# Fitting a nanobody to an archaeal DUF2769 protein

How does a binder cover a surface on which oily side chains lie among charged and polar ones? Burying the first kind is usually favorable, while burying the second strips away water that a partner must replace. A largely helical site on an archaeal DUF2769 domain-containing protein poses this problem.

Target sequence: MEGMKDMSEEERTQAIEKIKEVCKTFCGECPSYKGTGETELAFCALGKSNAIKEEKGCLCPSCPITGQMSLRWNYYCTRGAGKEQSAAGNAEK

Starting nanobody: QVKLEESGGGSVQTGGSLRLTCAASGRTSSINTIGWFRQAPGKEREFVSGIELRYGRTGYADSVKGRFTISRDNAKNTVDLQMNSLKPEDTAIYYCAAYVVTIYPGYFDYYAYWGQGTQVTVSS

Numbering runs sequentially along each chain rather than following an antibody scheme. All structures and binding effects here are computed, not measured. Each variant adds nanobody mutations to the current lead, the best design so far; CDR1 to CDR3 are its binding loops.

## Arg57Asp + Gly59Asn + Ile103Ser + Asp109Gln

Does this variant retain, exceed or fall short of the starting design's predicted binding?

Result: It falls short. Originally, Arg57 in CDR2 hydrogen-bonds to the target's Leu71 backbone, and Gly59 grazes target Ser62. In CDR3, Ile103 rests against target Gly3, Gln68 and Met69, while Asp109 forms a salt bridge with target Lys18. The variant cannot be placed reliably, so the cause stays open.

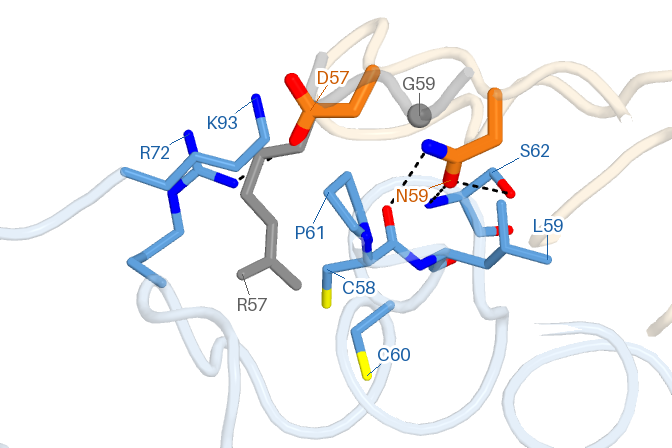
Arg57Asp and Gly59Asn near target Pro61, Ser62 and Arg72, with old side chains gray, new ones orange and target residues blue. Only one of the repeated predictions is pictured each time, with dashes for its possible hydrogen bonds; a bond that most other predictions lack is treated as absent in the text.

## Arg57Gly + Tyr99Trp + Ile103Glu + Gly106Ala

What do these mutations do to binding?

Result: They strengthen predicted binding, and the variant becomes the current lead. Trp99 in CDR3 keeps tyrosine's contacts with target Phe26 and Pro64 and adds Thr25. Gly57 and Glu103 give up their predecessors' packing, and Ala106 stays peripheral. The larger ring may outweigh those losses, though its effect is not isolated.

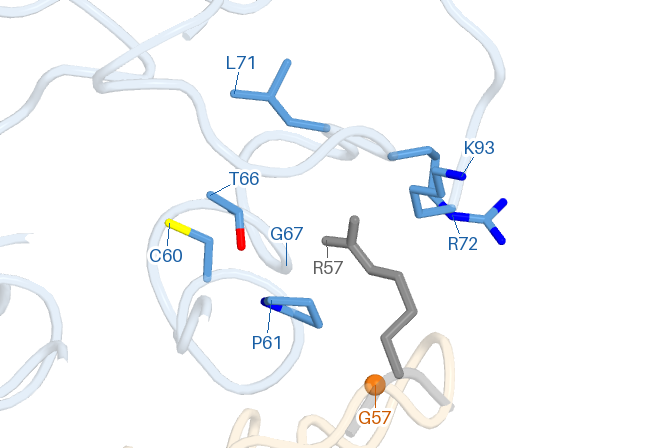
Arg57Gly beside target Pro61, Leu71 and Arg72.

## Asn32Asp + Phe108Tyr

Does this pair weaken or strengthen binding?

Result: It greatly weakens predicted binding. Position 32 in CDR1 still meets target Pro64, and position 108 still skims target Lys18 and Gln68. Binder Arg54 loses its hydrogen bond to target Ser70, but the contacts hardly explain so large a drop.

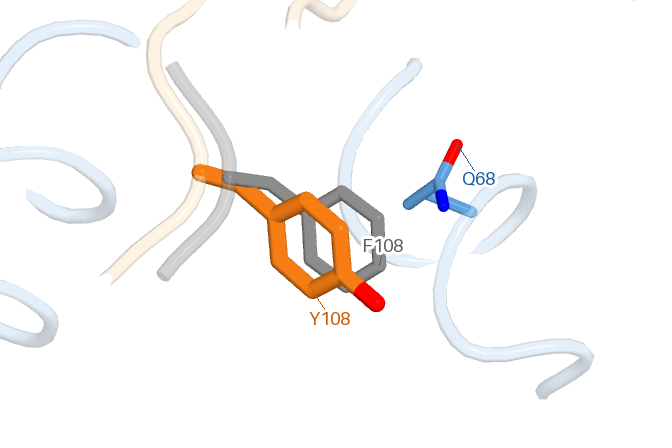
Phe108Tyr near target Gln68.

## Gly50Asp + Arg54Lys + Gly57Pro + Tyr110Ser

Is this variant expected to match, exceed or fall short of the current lead?

Result: It falls far short, with no dependable bound structure. In the lead, both glycines lie near target Ser62, Arg54 hydrogen-bonds to target Gly67 and Ser70, and Tyr110 covers target Val22. Crowding in CDR2 or lost nonpolar surface at 110 could contribute.

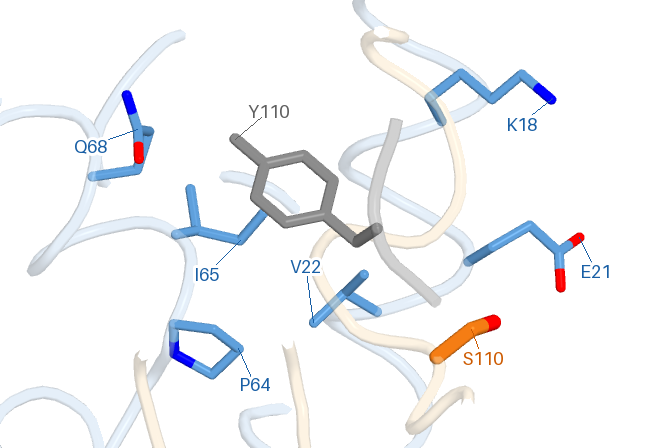
Tyr110Ser, overlaid on the earlier pose, near target Lys18, Glu21 and Val22.

## Arg54Gly + Tyr110Ile

What does this pair do to binding?

Result: It weakens modelled binding. Gly54 forfeits arginine's hydrogen bonds to target Gly67 and Ser70, while Ile110 keeps target Val22 and adds Lys18 and Ile65. Wider contact at one position does not guarantee a gain, and either mutation could be responsible.

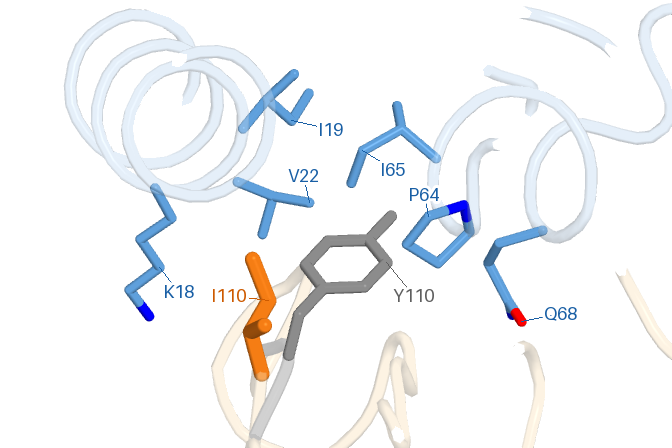
Tyr110Ile among target Lys18, Val22 and Ile65.

## Glu52Tyr + Glu103Phe

Do these mutations weaken or strengthen binding?

Result: Neither; predicted binding is about steady, and the lead stays. Tyr52 in CDR2 adds contact with target Pro64 and hydrogen bonds to Gly67 and Gln68, and Phe103 newly reaches target Gln68 and Met69. However, binder Arg54 loses both hydrogen bonds and Tyr55 leaves target Gly67, so gains and losses may cancel.

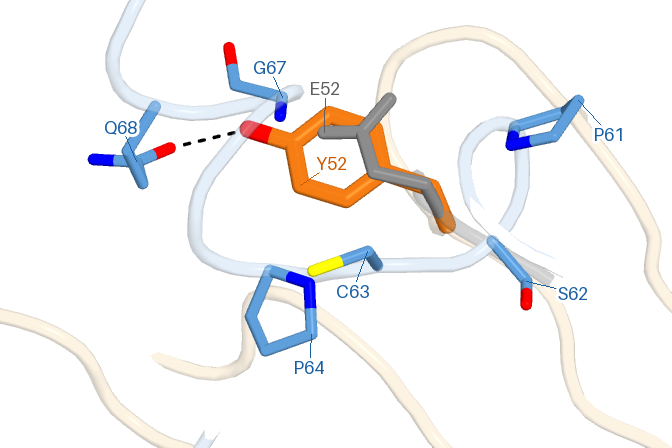
Glu52Tyr beside target Ser62, Pro64, Gly67 and Gln68.

## Ile51Ala + Val101Ile + Tyr107Phe + Tyr110Ile

Does this variant retain, exceed or fall short of the lead's computed binding?

Result: It roughly retains it and is not carried forward. Ile101 extends from target Gln68 to Pro64 and Ile65, and Ile110 adds target Lys18. Positions 51 and 107 remain marginal, while binder Arg54 trades its hydrogen bonds for one to target Gln68.

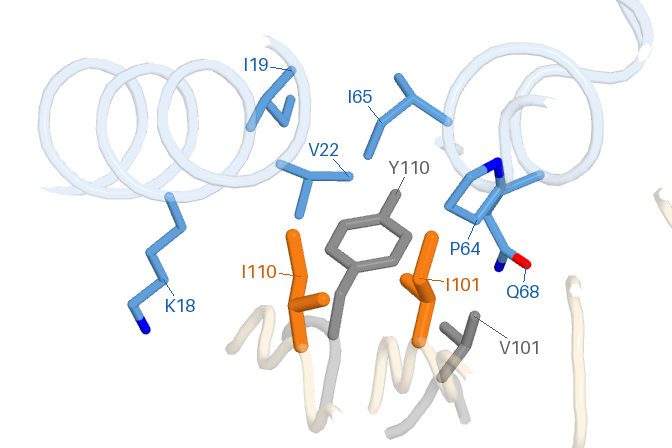
Tyr110Ile and Val101Ile near target Lys18, Val22, Pro64 and Ile65.

## Gly59Leu + Tyr110Glu

What happens to binding with this pair?

Result: Predicted binding weakens sharply, and no trustworthy complex emerges. Gly59 lies close to target Cys58, Leu59 and Ser62, where a side chain may not fit. Glu110 would also put a charge where tyrosine covers the target's nonpolar Val22.

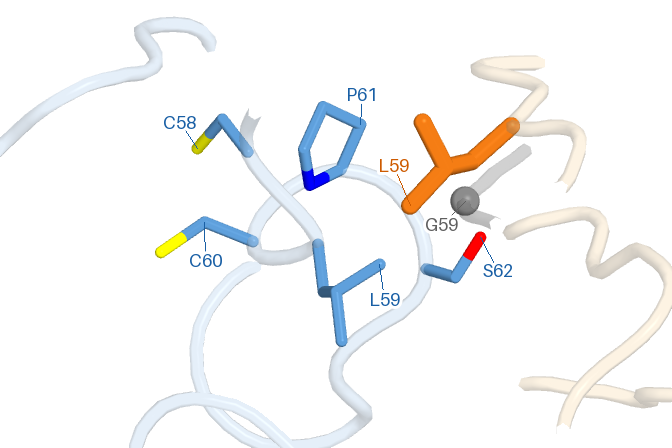
Gly59Leu beside target Cys58, Leu59 and Ser62.

## Glu52Asn + Ala106Tyr

Does this combination weaken or strengthen binding?

Result: It weakens predicted binding. Asn52 exchanges contact with target Gly67 for a hydrogen bond to the target's Cys63 backbone, and Tyr106 settles against target Met7 and Glu11. The framework gains target Glu29 and Lys34 but loses contacts with Thr25 and Phe26, suggesting a less favorable seating.

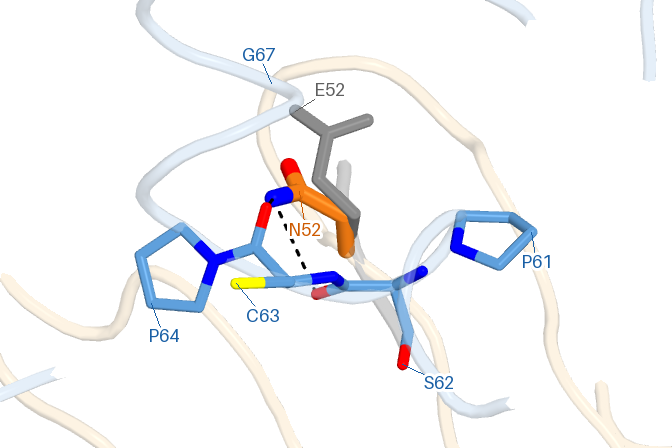
Glu52Asn near target Ser62, Cys63 and Gly67.

## Thr33Tyr + Tyr55Leu

Is this variant predicted to match, exceed or fall short of the lead?

Result: It falls far short, and its placement is uncertain. Thr33 in CDR1 nestles against target Phe26 and Pro64 and hydrogen-bonds to the target's Ser62 backbone; tyrosine may be too bulky there. Leu55 also lacks the hydroxyl with which Tyr55 can bond to target Ser70.

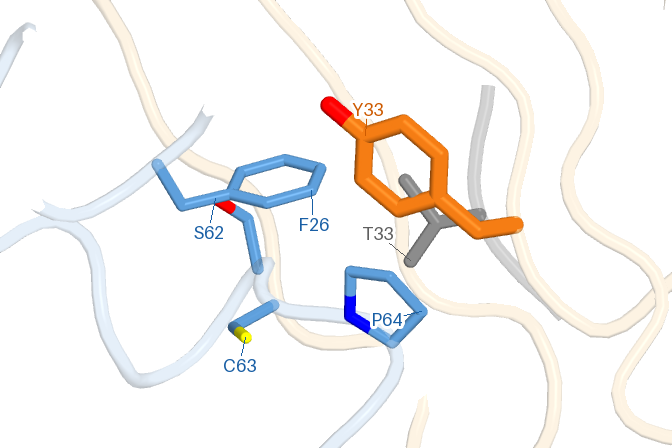
Thr33Tyr among target Phe26, Ser62 and Pro64.

## Ala106Tyr + Ala112Ile

What do these CDR3 mutations do to binding?

Result: They strengthen computed binding, and both pass into the current lead. Tyr106 only brushes target Asp6, Met7 and Glu11, where alanine brushes Glu11 alone. Position 112 has no consistent contact before or after, so the contacts leave the gain unexplained.

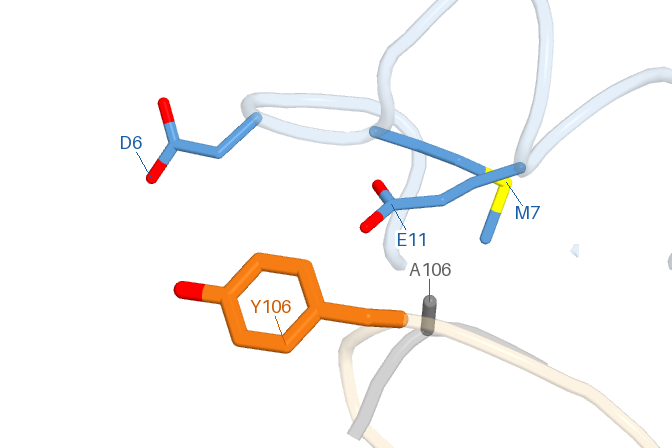
Ala106Tyr near target Asp6, Met7 and Glu11.

## Gly59Val + Trp99His

Does this pair weaken or strengthen binding?

Result: It greatly weakens predicted binding, leaving no reliable pose. Histidine is smaller and more polar than the tryptophan spanning target Thr25, Phe26 and Pro64. Valine adds bulk near target Leu59 and Ser62. Either could disrupt the fit.

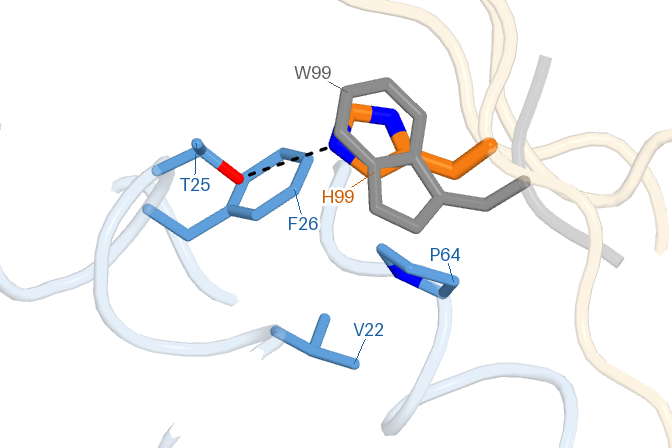
Trp99His beside target Thr25, Phe26 and Pro64.

## Arg54Asn + Tyr106Asp

Does this variant retain, exceed or fall short of the lead's modelled binding?

Result: It approximately retains it, and the lead is unchanged. Asn54 drops the hydrogen bond to target Ser70, and Asp106 loses tyrosine's faint contacts. Neither original side chain appears essential here.

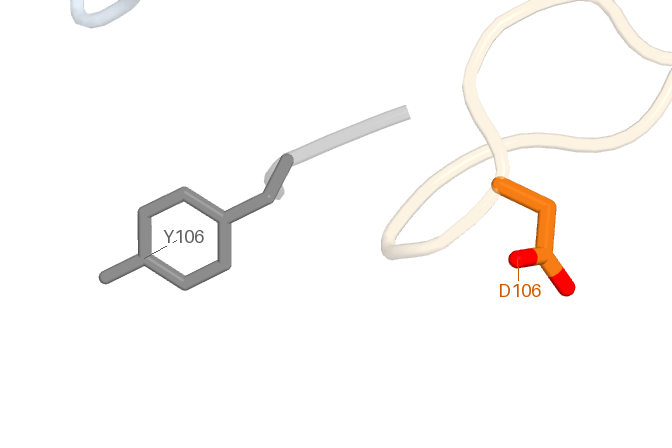
Tyr106Asp, with the earlier binder overlaid on the new pose and no target residue close enough to draw.

## Glu52Tyr + Val101Leu + Tyr110Phe

What does this trio do to binding?

Result: It strengthens predicted binding and gives the new current lead. Tyr52 adds target Pro64 to Ser62 and Gly67, while Leu101 keeps target Pro64 but releases Gln68. Phe110 loses a hydrogen bond to target Glu21 yet spreads across Glu21, Val22 and Thr25. Framework Glu44 and Arg45 gain salt bridges with target Lys34 and Glu29, respectively. Broader aromatic packing may help, but Tyr52 also appears in a neutral variant, so credit belongs to the combination.

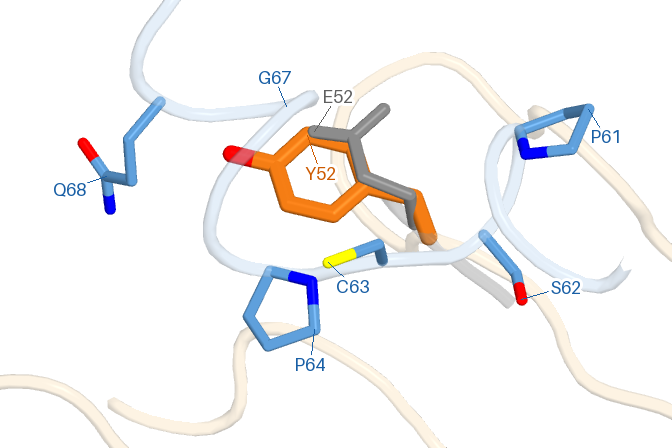
Glu52Tyr against target Ser62, Pro64 and Gly67.

## Phe110Ile + Tyr111Glu

Do these neighboring mutations weaken or strengthen binding?

Result: They severely weaken computed binding. Ile110 holds only target Val22, losing Glu21 and Thr25, and both framework salt bridges disappear. Position 111 has no lasting target contact either way, though glutamate might alter the loop's shape.

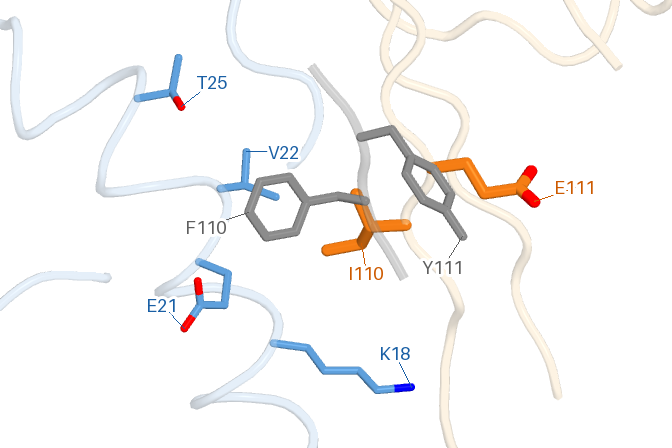
Phe110Ile and Tyr111Glu with target Glu21, Val22 and Thr25.

## Thr33Tyr + Tyr104Val

Is this variant expected to match, exceed or fall short of the lead?

Result: It falls far short and cannot be positioned with confidence. Tyrosine may again crowd threonine's niche by target Phe26 and Pro64. Val104 also removes a CDR3 ring that leans on target Ile19 and Gln68.

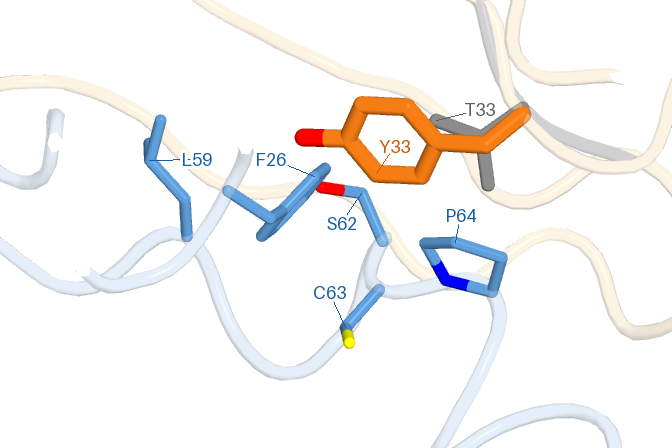
Thr33Tyr, overlaid on the earlier pose, near target Phe26, Ser62 and Pro64.

## Tyr52Leu + Gly57Leu

What do these leucines do to binding?

Result: They weaken predicted binding greatly. Leu52 keeps target Ser62 and Gly67 but loses Pro64, while Leu57 presses on target Pro61, which glycine only grazes. Binder Tyr55 and Tyr104 each lose a contact too. Aromatic rings pair well with proline, so losing that pairing may contribute.

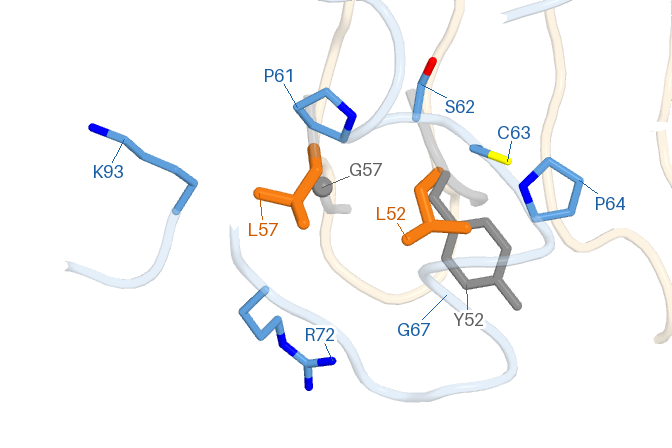
Tyr52Leu and Gly57Leu near target Pro61, Ser62, Pro64 and Gly67.

## The resulting design

The best design carries Glu52Tyr + Arg57Gly + Tyr99Trp + Val101Leu + Ile103Glu + Gly106Tyr + Tyr110Phe + Ala112Ile. Its predicted binding is far better than the starting nanobody's, with moderate confidence in the modelled interface.

Final sequence: QVKLEESGGGSVQTGGSLRLTCAASGRTSSINTIGWFRQAPGKEREFVSGIYLRYGGTGYADSVKGRFTISRDNAKNTVDLQMNSLKPEDTAIYYCAAWVLTEYPYYFDFYIYWGQGTQVTVSS

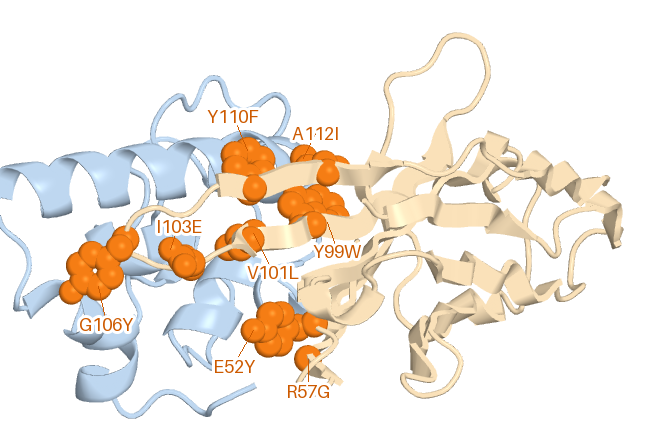
The whole complex, with the target pale blue, the binder pale orange and mutated side chains as orange spheres.

## What this target wants

The predictions favor a binder that surrounds target Phe26 and Pro64, using small, hydrogen-bonding Thr33, aromatic Trp99 and Tyr52, and aliphatic Leu101. They also favor CDR3 rings at 104, 108 and 110 along the target helix from Lys18 to Thr25. Complementary charges complete the modelled interface: binder Asp109, Glu44 and Arg45 pair with target Lys18, Lys34 and Glu29, respectively.

Because every variant combines mutations, warnings about single positions remain inferences. The predictions disfavor bulk at binder position 33, replacing Gly59, histidine at 99, and serine or glutamate at 110, while isoleucine at 110 is at best tolerated. Positions 54 and 106 appear more forgiving. Throughout, a new contact has to be weighed against what the rest of the interface gives up.